User: The target is a putative pterin-4-alpha-carbinolamine dehydratase from an unclassified Streptomyces.

Target sequence: MPSDPLSQKEIEDRLRELPGWAFGDDRIERTYRVGTHRDAGALVAHICAVQDELNHHSELTLGYNTVRLSVNSHDAGDVVTEQDFGLAERVEALAPAHGAS

Starting minibinder: MSKLEELLEKASEEEREEVEEAMRKLVEALIEKGFSKEEAEKIAELLAEKKAKHFKNAKQYALFIADTVLLVRMFENKEEVKTAIEEILKSQ

Predicted structure:
């Protein structure tokens, strides 16, 4: 069975604990800012390793000194589920080591 | 006292075990990629020296190290791993 969609209230509740993440267009997203372009590349590589382990992948956008993640769950009908928040929480835990804010 | 030691001093027994397991797995993963035991242990020490300051508790540090094991295993060879680790160590 695919993951169940989260209600608007459930999403809002989870976002209170993830400052910097936002909900829109049935996706959650965040943009991290880093010190250099190479820092952005290093953060992307680390995120890729986590996403493969979770078997859950976001749209990642590498900018000059930014990394943006945008994610929802295709197997739930392109809406937000617990899997999306699981990914967000893992990225939040590793991002500070890259100087990401 | 080092920053990692400060985190561990405040940690539960379970959290300390999580850090120890994560660090052991990091050393093992590096050895599998061709680092000597001495090189792998030095990398673990440098990560603690440079990065522990970013974490509020031992559990978060353990998770970062576990995720770094994933990064190490994603690359095929020692040189790619070395480059990835150096980038982490150099960031602010």
């Amino acid at each position: 069975m695919p993951s169940d969609p989260l209600s608007q209230k459930e999403i809002e509740d989870r976002l209170r604990e993830l400052p910097g993440w936002a909900f829109g267009d049935d996706r959650i997203e965040r943009t991290y800012r880093v010190g250099t372009h190479r820092d952005a590349g290093a953060l992307v590589a680390h995120i890729c390793a986590v996403q493969d382990e979770l078997n859950h992948h976001s749209e990642l956008t590498l900018g000059y000194n930014t990394v943006r993640l945008s994610v929802n769950s295709h197997d739930a009908g392109d809406v937000v589920t617990e899997q999306d928040f699981g990914l967000a929480e893992r990225v939040e835990a590793l991002a500070p080591a890259h100087g990401a804010s | 006292m080092s920053k990692l030691e400060e985190l561990l001093e405040k940690a539960s027994e379970e959290e300390r075990e999580e850090v120890e397991e994560a660090m052991r797995k990091l050393v093992e993963a590096l050895i599998e990629k061709g680092f000597s035991k001495e090189e792998a242990e030095k990398i673990a020490e440098l990560l603690a020296e440079k990065k522990a300051k970013h974490f509020k508790n031992a559990k978060q540090y353990a998770l970062f190290i576990a995720d770094t094991v994933l990064l190490v295993r994603m690359f095929e060879n020692k040189e790619e791993v070395k480059t990835a680790i150096e980038e982490i160590l150099k960031s602010q």

Reply: Every structure and effect on binding here is a computed prediction, presumably a reasonable guess, but not a measurement.

User: What happens with isoleucine in place of the binder's Lys51 and tyrosine in place of Phe55?

Reply: The variant ranks higher and becomes the parent sequence. On helix 3, Ile51 loses lysine's hydrogen bond to the backbone of target Ala97 but still rests against that residue. Where the loop's Phe55 only grazed the target, tyrosine hydrogen-bonds to the Ala93 backbone and lies against Ala93, Pro96 and Ala97. Its hydroxyl may anchor the ring, though either change could contribute.

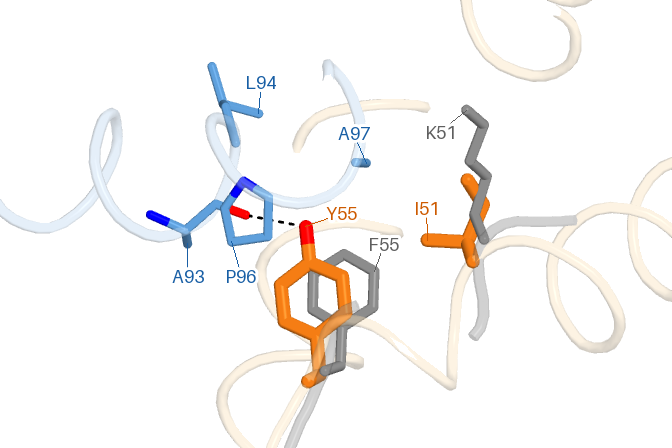
Isoleucine at 51 and tyrosine at 55 near target Ala93, Pro96 and Ala97, with old side chains gray, new ones orange and target residues blue. Throughout, dashed lines are the polar contacts of just the one model drawn; only those that persist from model to model count as bonds in the text.

User: What about glutamine in place of Thr68 and tryptophan in place of Leu71?

Reply: Predicted affinity falls sharply, and no reliable binding arrangement emerges. In the parent's helix 4, Thr68 hydrogen-bonds to target His46, while Leu71 covers Ala45 and His46. Larger side chains may not fit there.

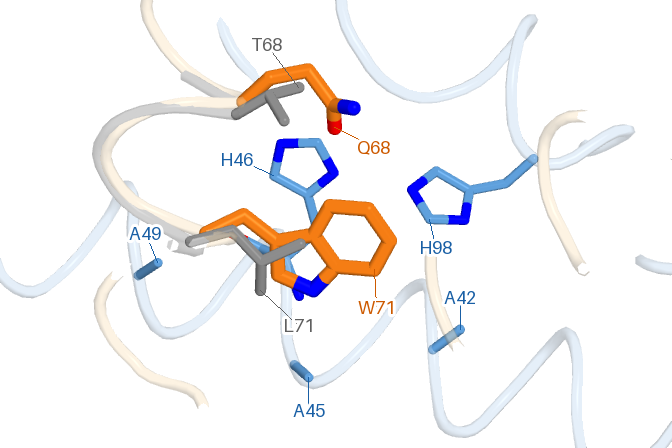
Glutamine at 68 and tryptophan at 71 near target Ala45 and His46.

User: And serine in place of Tyr55, with tyrosine in place of Glu87?

Reply: This ranks far lower, with the binder's placement uncertain. Serine lacks the ring that lay against target Pro96, and helix 5 gives up Glu87's salt bridge to target Arg38.

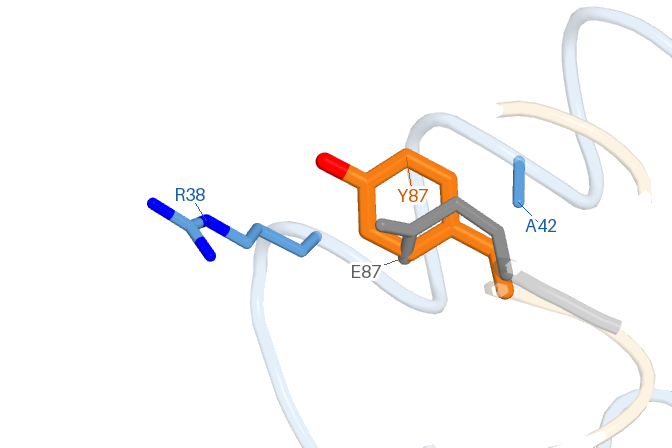
Tyrosine at 87 near target Arg38 and Ala42.

User: How about phenylalanine in place of Tyr55 and alanine in place of Asp67?

Reply: Predicted affinity falls steeply, leaving no dependable complex. The changes remove tyrosine's hydroxyl and the helix 4 carboxylate that paired with target Arg90. Either loss could matter.

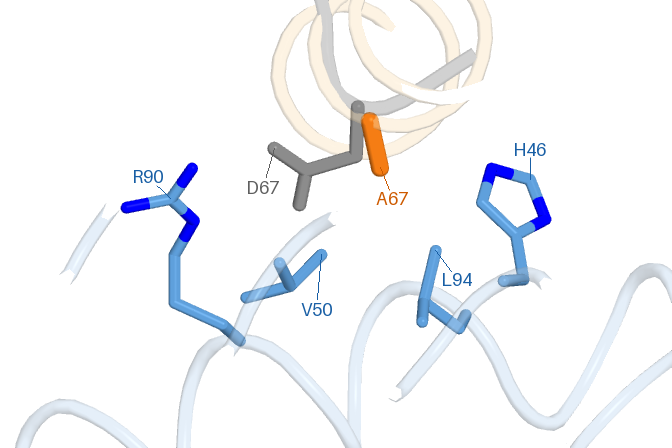
Alanine at 67, laid onto the earlier design's pose, near target His46, Val50, Arg90 and Leu94.

User: Tyrosine in place of Ile51 and valine in place of Tyr55?

Reply: The variant ranks much lower. Tyr51 takes over the hydrogen bond to the backbone of target Ala93, but Val55 makes no lasting contact, and binder Asp67 loses touch with target Leu94. Supplying that bond from another position apparently isn't enough.

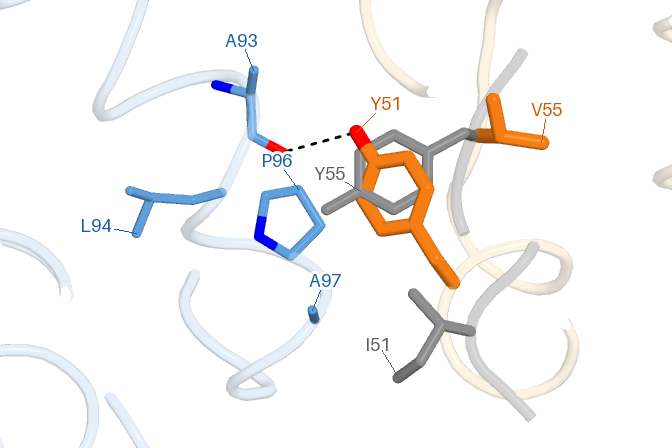
Tyrosine at 51 and valine at 55 near target Ala93, Pro96 and Ala97.

User: What about leucine in place of Tyr61 and glutamine in place of Ser91?

Reply: Predicted affinity rises, and both changes enter the parent sequence. On helix 5, Gln91 keeps serine's contact with target His98 and reaches far enough to hydrogen-bond to Asp39. That may outweigh the loss of some Tyr55 packing and a Thr68 hydrogen bond to target His46. Position 61, on helix 4, has no steady target contact either way, but could act through the fold.

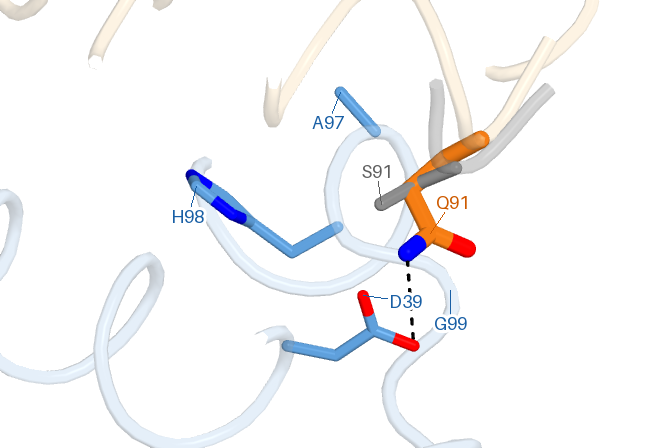
Glutamine at 91 near target Asp39 and His98.

User: And asparagine in place of Asp67, with lysine in place of Glu87?

Reply: It ranks far lower and cannot be placed reliably. The parent's acidic side chains paired with target Arg90 and Arg38, respectively. Asparagine is neutral, and lysine may repel Arg38.

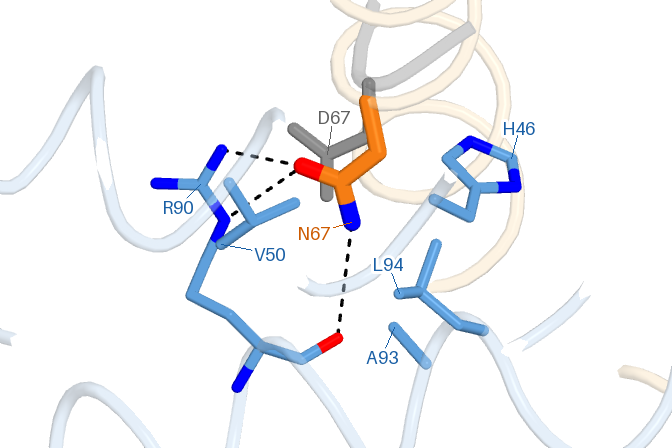
Asparagine at 67 near target His46, Val50 and Arg90.

User: How about tyrosine in place of Phe75, isoleucine in place of Glu87 and leucine in place of Lys90?

Reply: This variant ranks higher and is now the parent sequence. Ile87 gives up the salt bridge but still leans on target Arg38, and no longer puts a negative charge beside target Asp39. Leu90, also on helix 5, removes a positive charge near Arg38. Loop position 75 only brushes target Ala45, before and after. Reduced repulsion is a plausible reason, though no change is isolated.

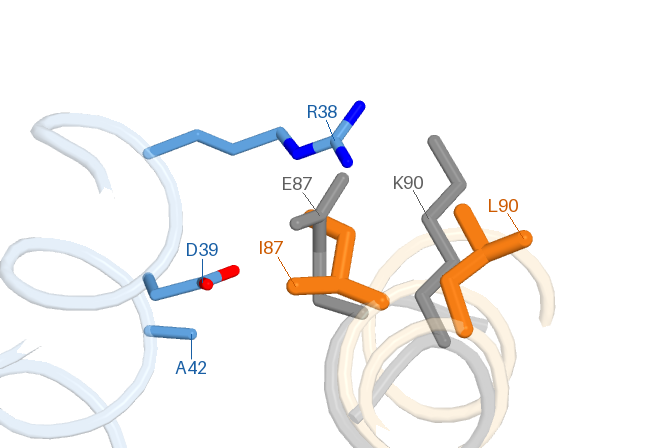
Isoleucine at 87 and leucine at 90 near target Arg38 and Asp39.

User: Leucine in place of Ile88 and tryptophan in place of Gln91?

Reply: Predicted affinity falls a long way. Both helix 5 positions still touch target His98, but Trp91 trades glutamine's contact with Asp39 for Gly99. A bulky ring may suit this polar spot poorly, or leucine's different branching may fit less well.

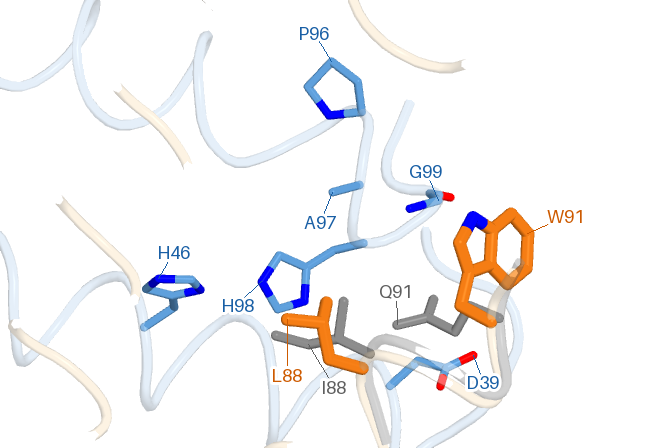
Leucine at 88 and tryptophan at 91 near target Asp39, His98 and Gly99.

User: What happens with phenylalanine in place of both Tyr55 and Leu70?

Reply: The result ranks far lower. The parent's Tyr55 now hydrogen-bonds to the backbone of target Ala93 and Ala97, whereas Phe55 merely grazes Ala93. On helix 4, Phe70 keeps leucine's contacts with target Ala49 and Glu53 but loses Val50.

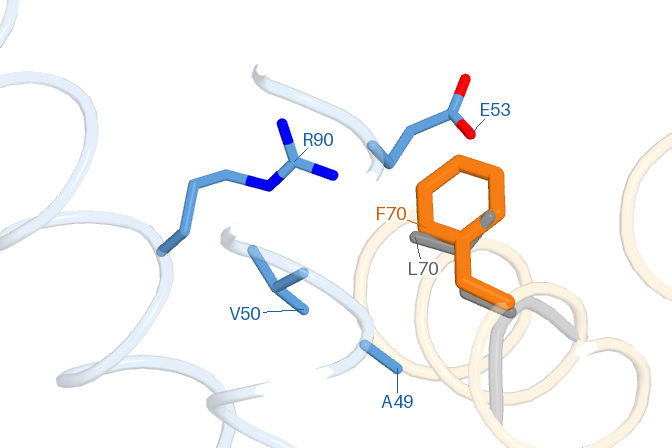
Phenylalanine at 70 near target Ala49, Val50 and Glu53.

User: And isoleucine in place of Tyr55, tryptophan in place of Phe64 and methionine in place of Leu70?

Reply: Predicted affinity falls heavily, with no trustworthy arrangement to inspect. The parent's Phe64, on helix 4, nestles among target His46, Leu94 and Ala97. Tryptophan may crowd them, although losing Tyr55 or Leu70 could also be responsible.

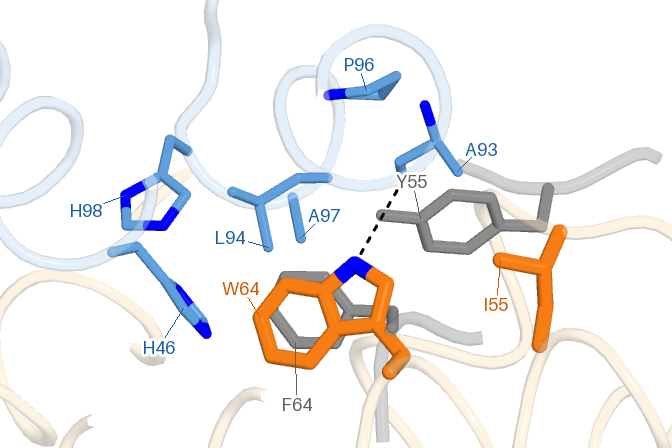
Isoleucine at 55 and tryptophan at 64 near target His46, Leu94 and Ala97.

User: What about asparagine in place of Asp67 and serine in place of Tyr75?

Reply: This ranks much lower. Asn67 preserves the contacts with target His46, Val50 and Leu94, but the salt bridge to Arg90 becomes a hydrogen bond, suggesting that the charge matters. However, binder Ser75 and Met74 also lose touch with target Ala45.

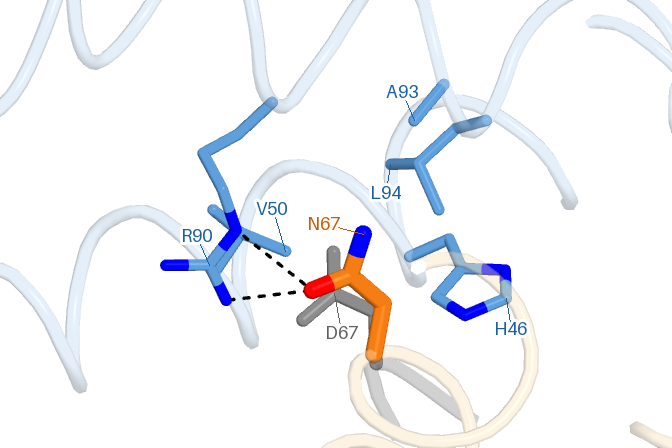
Asparagine at 67 near target His46, Arg90 and Leu94.

User: Isoleucine in place of Asp67 and lysine in place of Gln91?

Reply: There is a large fall in predicted affinity, and the binding arrangement is unresolved. Isoleucine cannot pair with target Arg90 as aspartate did. Whatever lysine might offer near target Asp39, where glutamine sat, does not compensate.

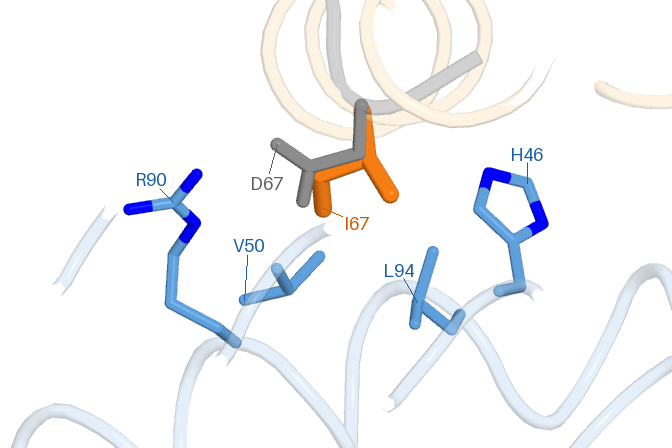
Isoleucine at 67, laid onto the earlier design's pose, near target Val50 and Arg90.

User: How about phenylalanine in place of Leu70 and lysine in place of Leu71?

Reply: The variant ranks far lower, without a convincing complex. The leucines covered a largely nonpolar patch including target Ala45, Ala49 and Val50, where burying lysine's charge or fitting a rigid ring is probably costly.

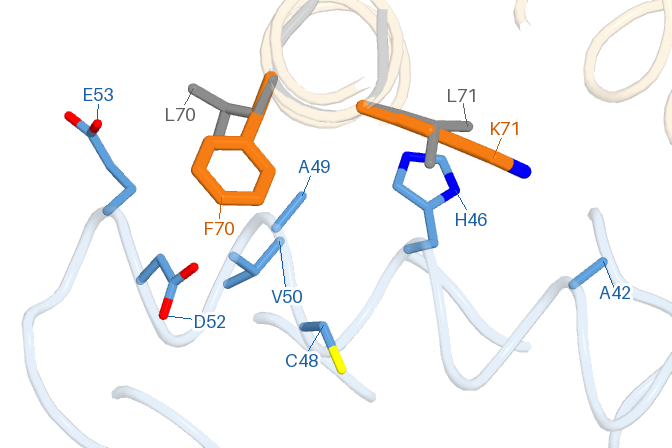
Phenylalanine at 70 and lysine at 71, laid onto the earlier design's pose, near target His46, Ala49 and Val50.

User: And serine in place of Ile51, with isoleucine in place of Leu90?

Reply: Predicted affinity falls. The smaller Ser51 only skims target Ala97, and Ile90 loses leucine's faint contact with target Arg38. Binder His54 and Gln92 also lose hydrogen bonds to the target backbone, so this edge may be loosening.

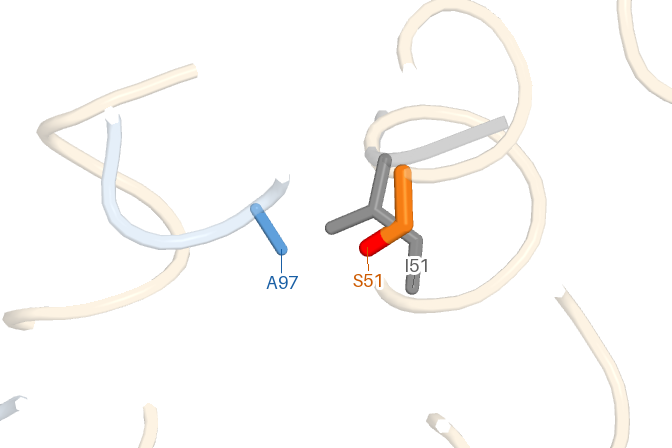
Serine at 51 near target Ala97.

User: Leucine in place of Tyr55 and tyrosine in place of Leu70?

Reply: It ranks much lower. Tyr70 touches the same target residues as leucine, so its contacts explain little. Leu55 loses tyrosine's hydrogen bonds and packing, and neighboring His54 loses its bond to the backbone of target Pro96, making this region the likelier cause.

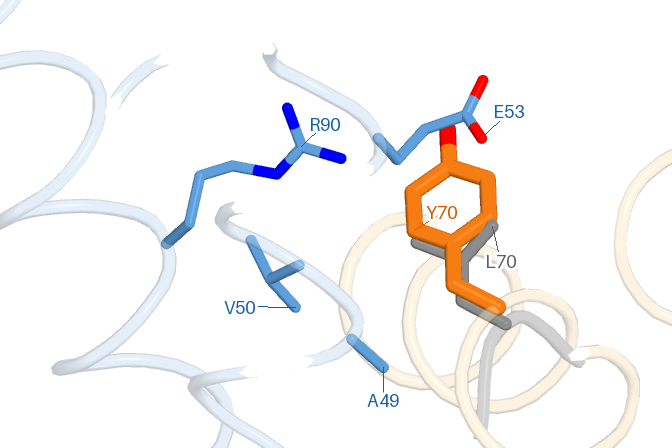
Tyrosine at 70 near target Ala49, Val50 and Glu53.

User: What about glutamine in place of Tyr55 and valine in place of Ile88?

Reply: Predicted affinity falls sharply, and the binder's position is uncertain. Glutamine can hydrogen-bond but has no ring to lay against target Pro96, while valine shortens the side chain that met target His98.

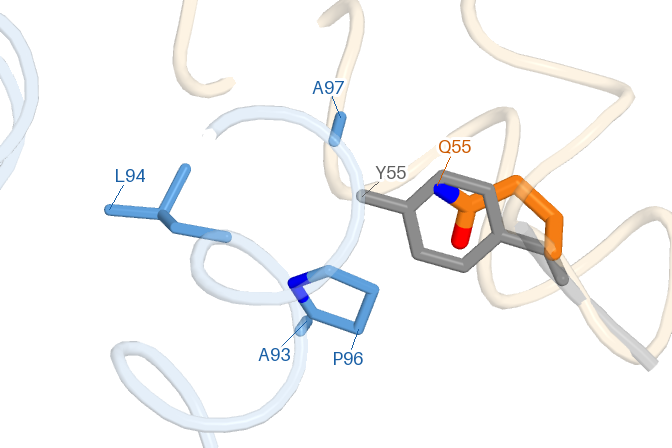
Glutamine at 55 near target Ala93, Pro96 and Ala97.

User: Which design is best overall, and what does this target want?

Reply: The current parent sequence, which ranks far higher than the start. It carries Ile51, Tyr55, Leu61, Tyr75, Ile87, Leu90 and Gln91.

Its sequence: MSKLEELLEKASEEEREEVEEAMRKLVEALIEKGFSKEEAEKIAELLAEKIAKHYKNAKQLALFIADTVLLVRMYENKEEVKTAIEIILLQQ

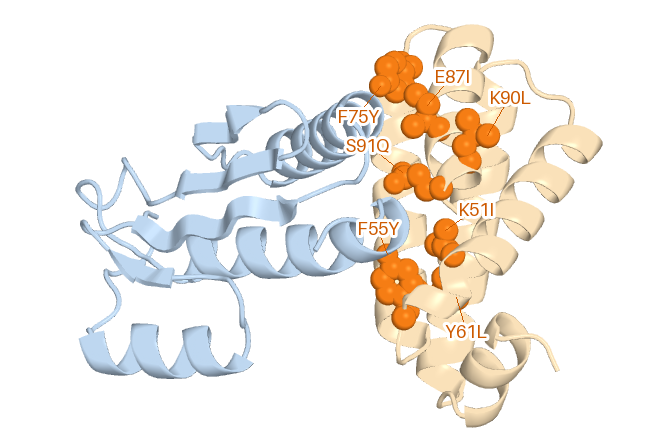
The whole final complex, with the target pale blue, the binder pale orange and side chains that differ from the start as orange spheres.

Because the changes always come in groups, each position's role is an inference. The predictions favor a nonpolar face on binder helix 4, where Leu63, Phe64, Leu70, Leu71 and Met74 cover the target's helices, with a negatively charged Asp67 pairing with target Arg90. Around target Ala93 to Ala97, they favor Ile51 for packing, and His54 and Tyr55 for rings that also hydrogen-bond to the backbone. On binder helix 5, they favor uncharged Ile87 and Leu90 near target Arg38, Ile88 against target His98, and polar Gln91 reaching target Asp39.

The changes to avoid are replacing binder Tyr55, removing the charge at 67, putting rings at 70 or 71, and adding charge at 71 or a bulky ring at 91. Every variant containing one of these ranks far lower.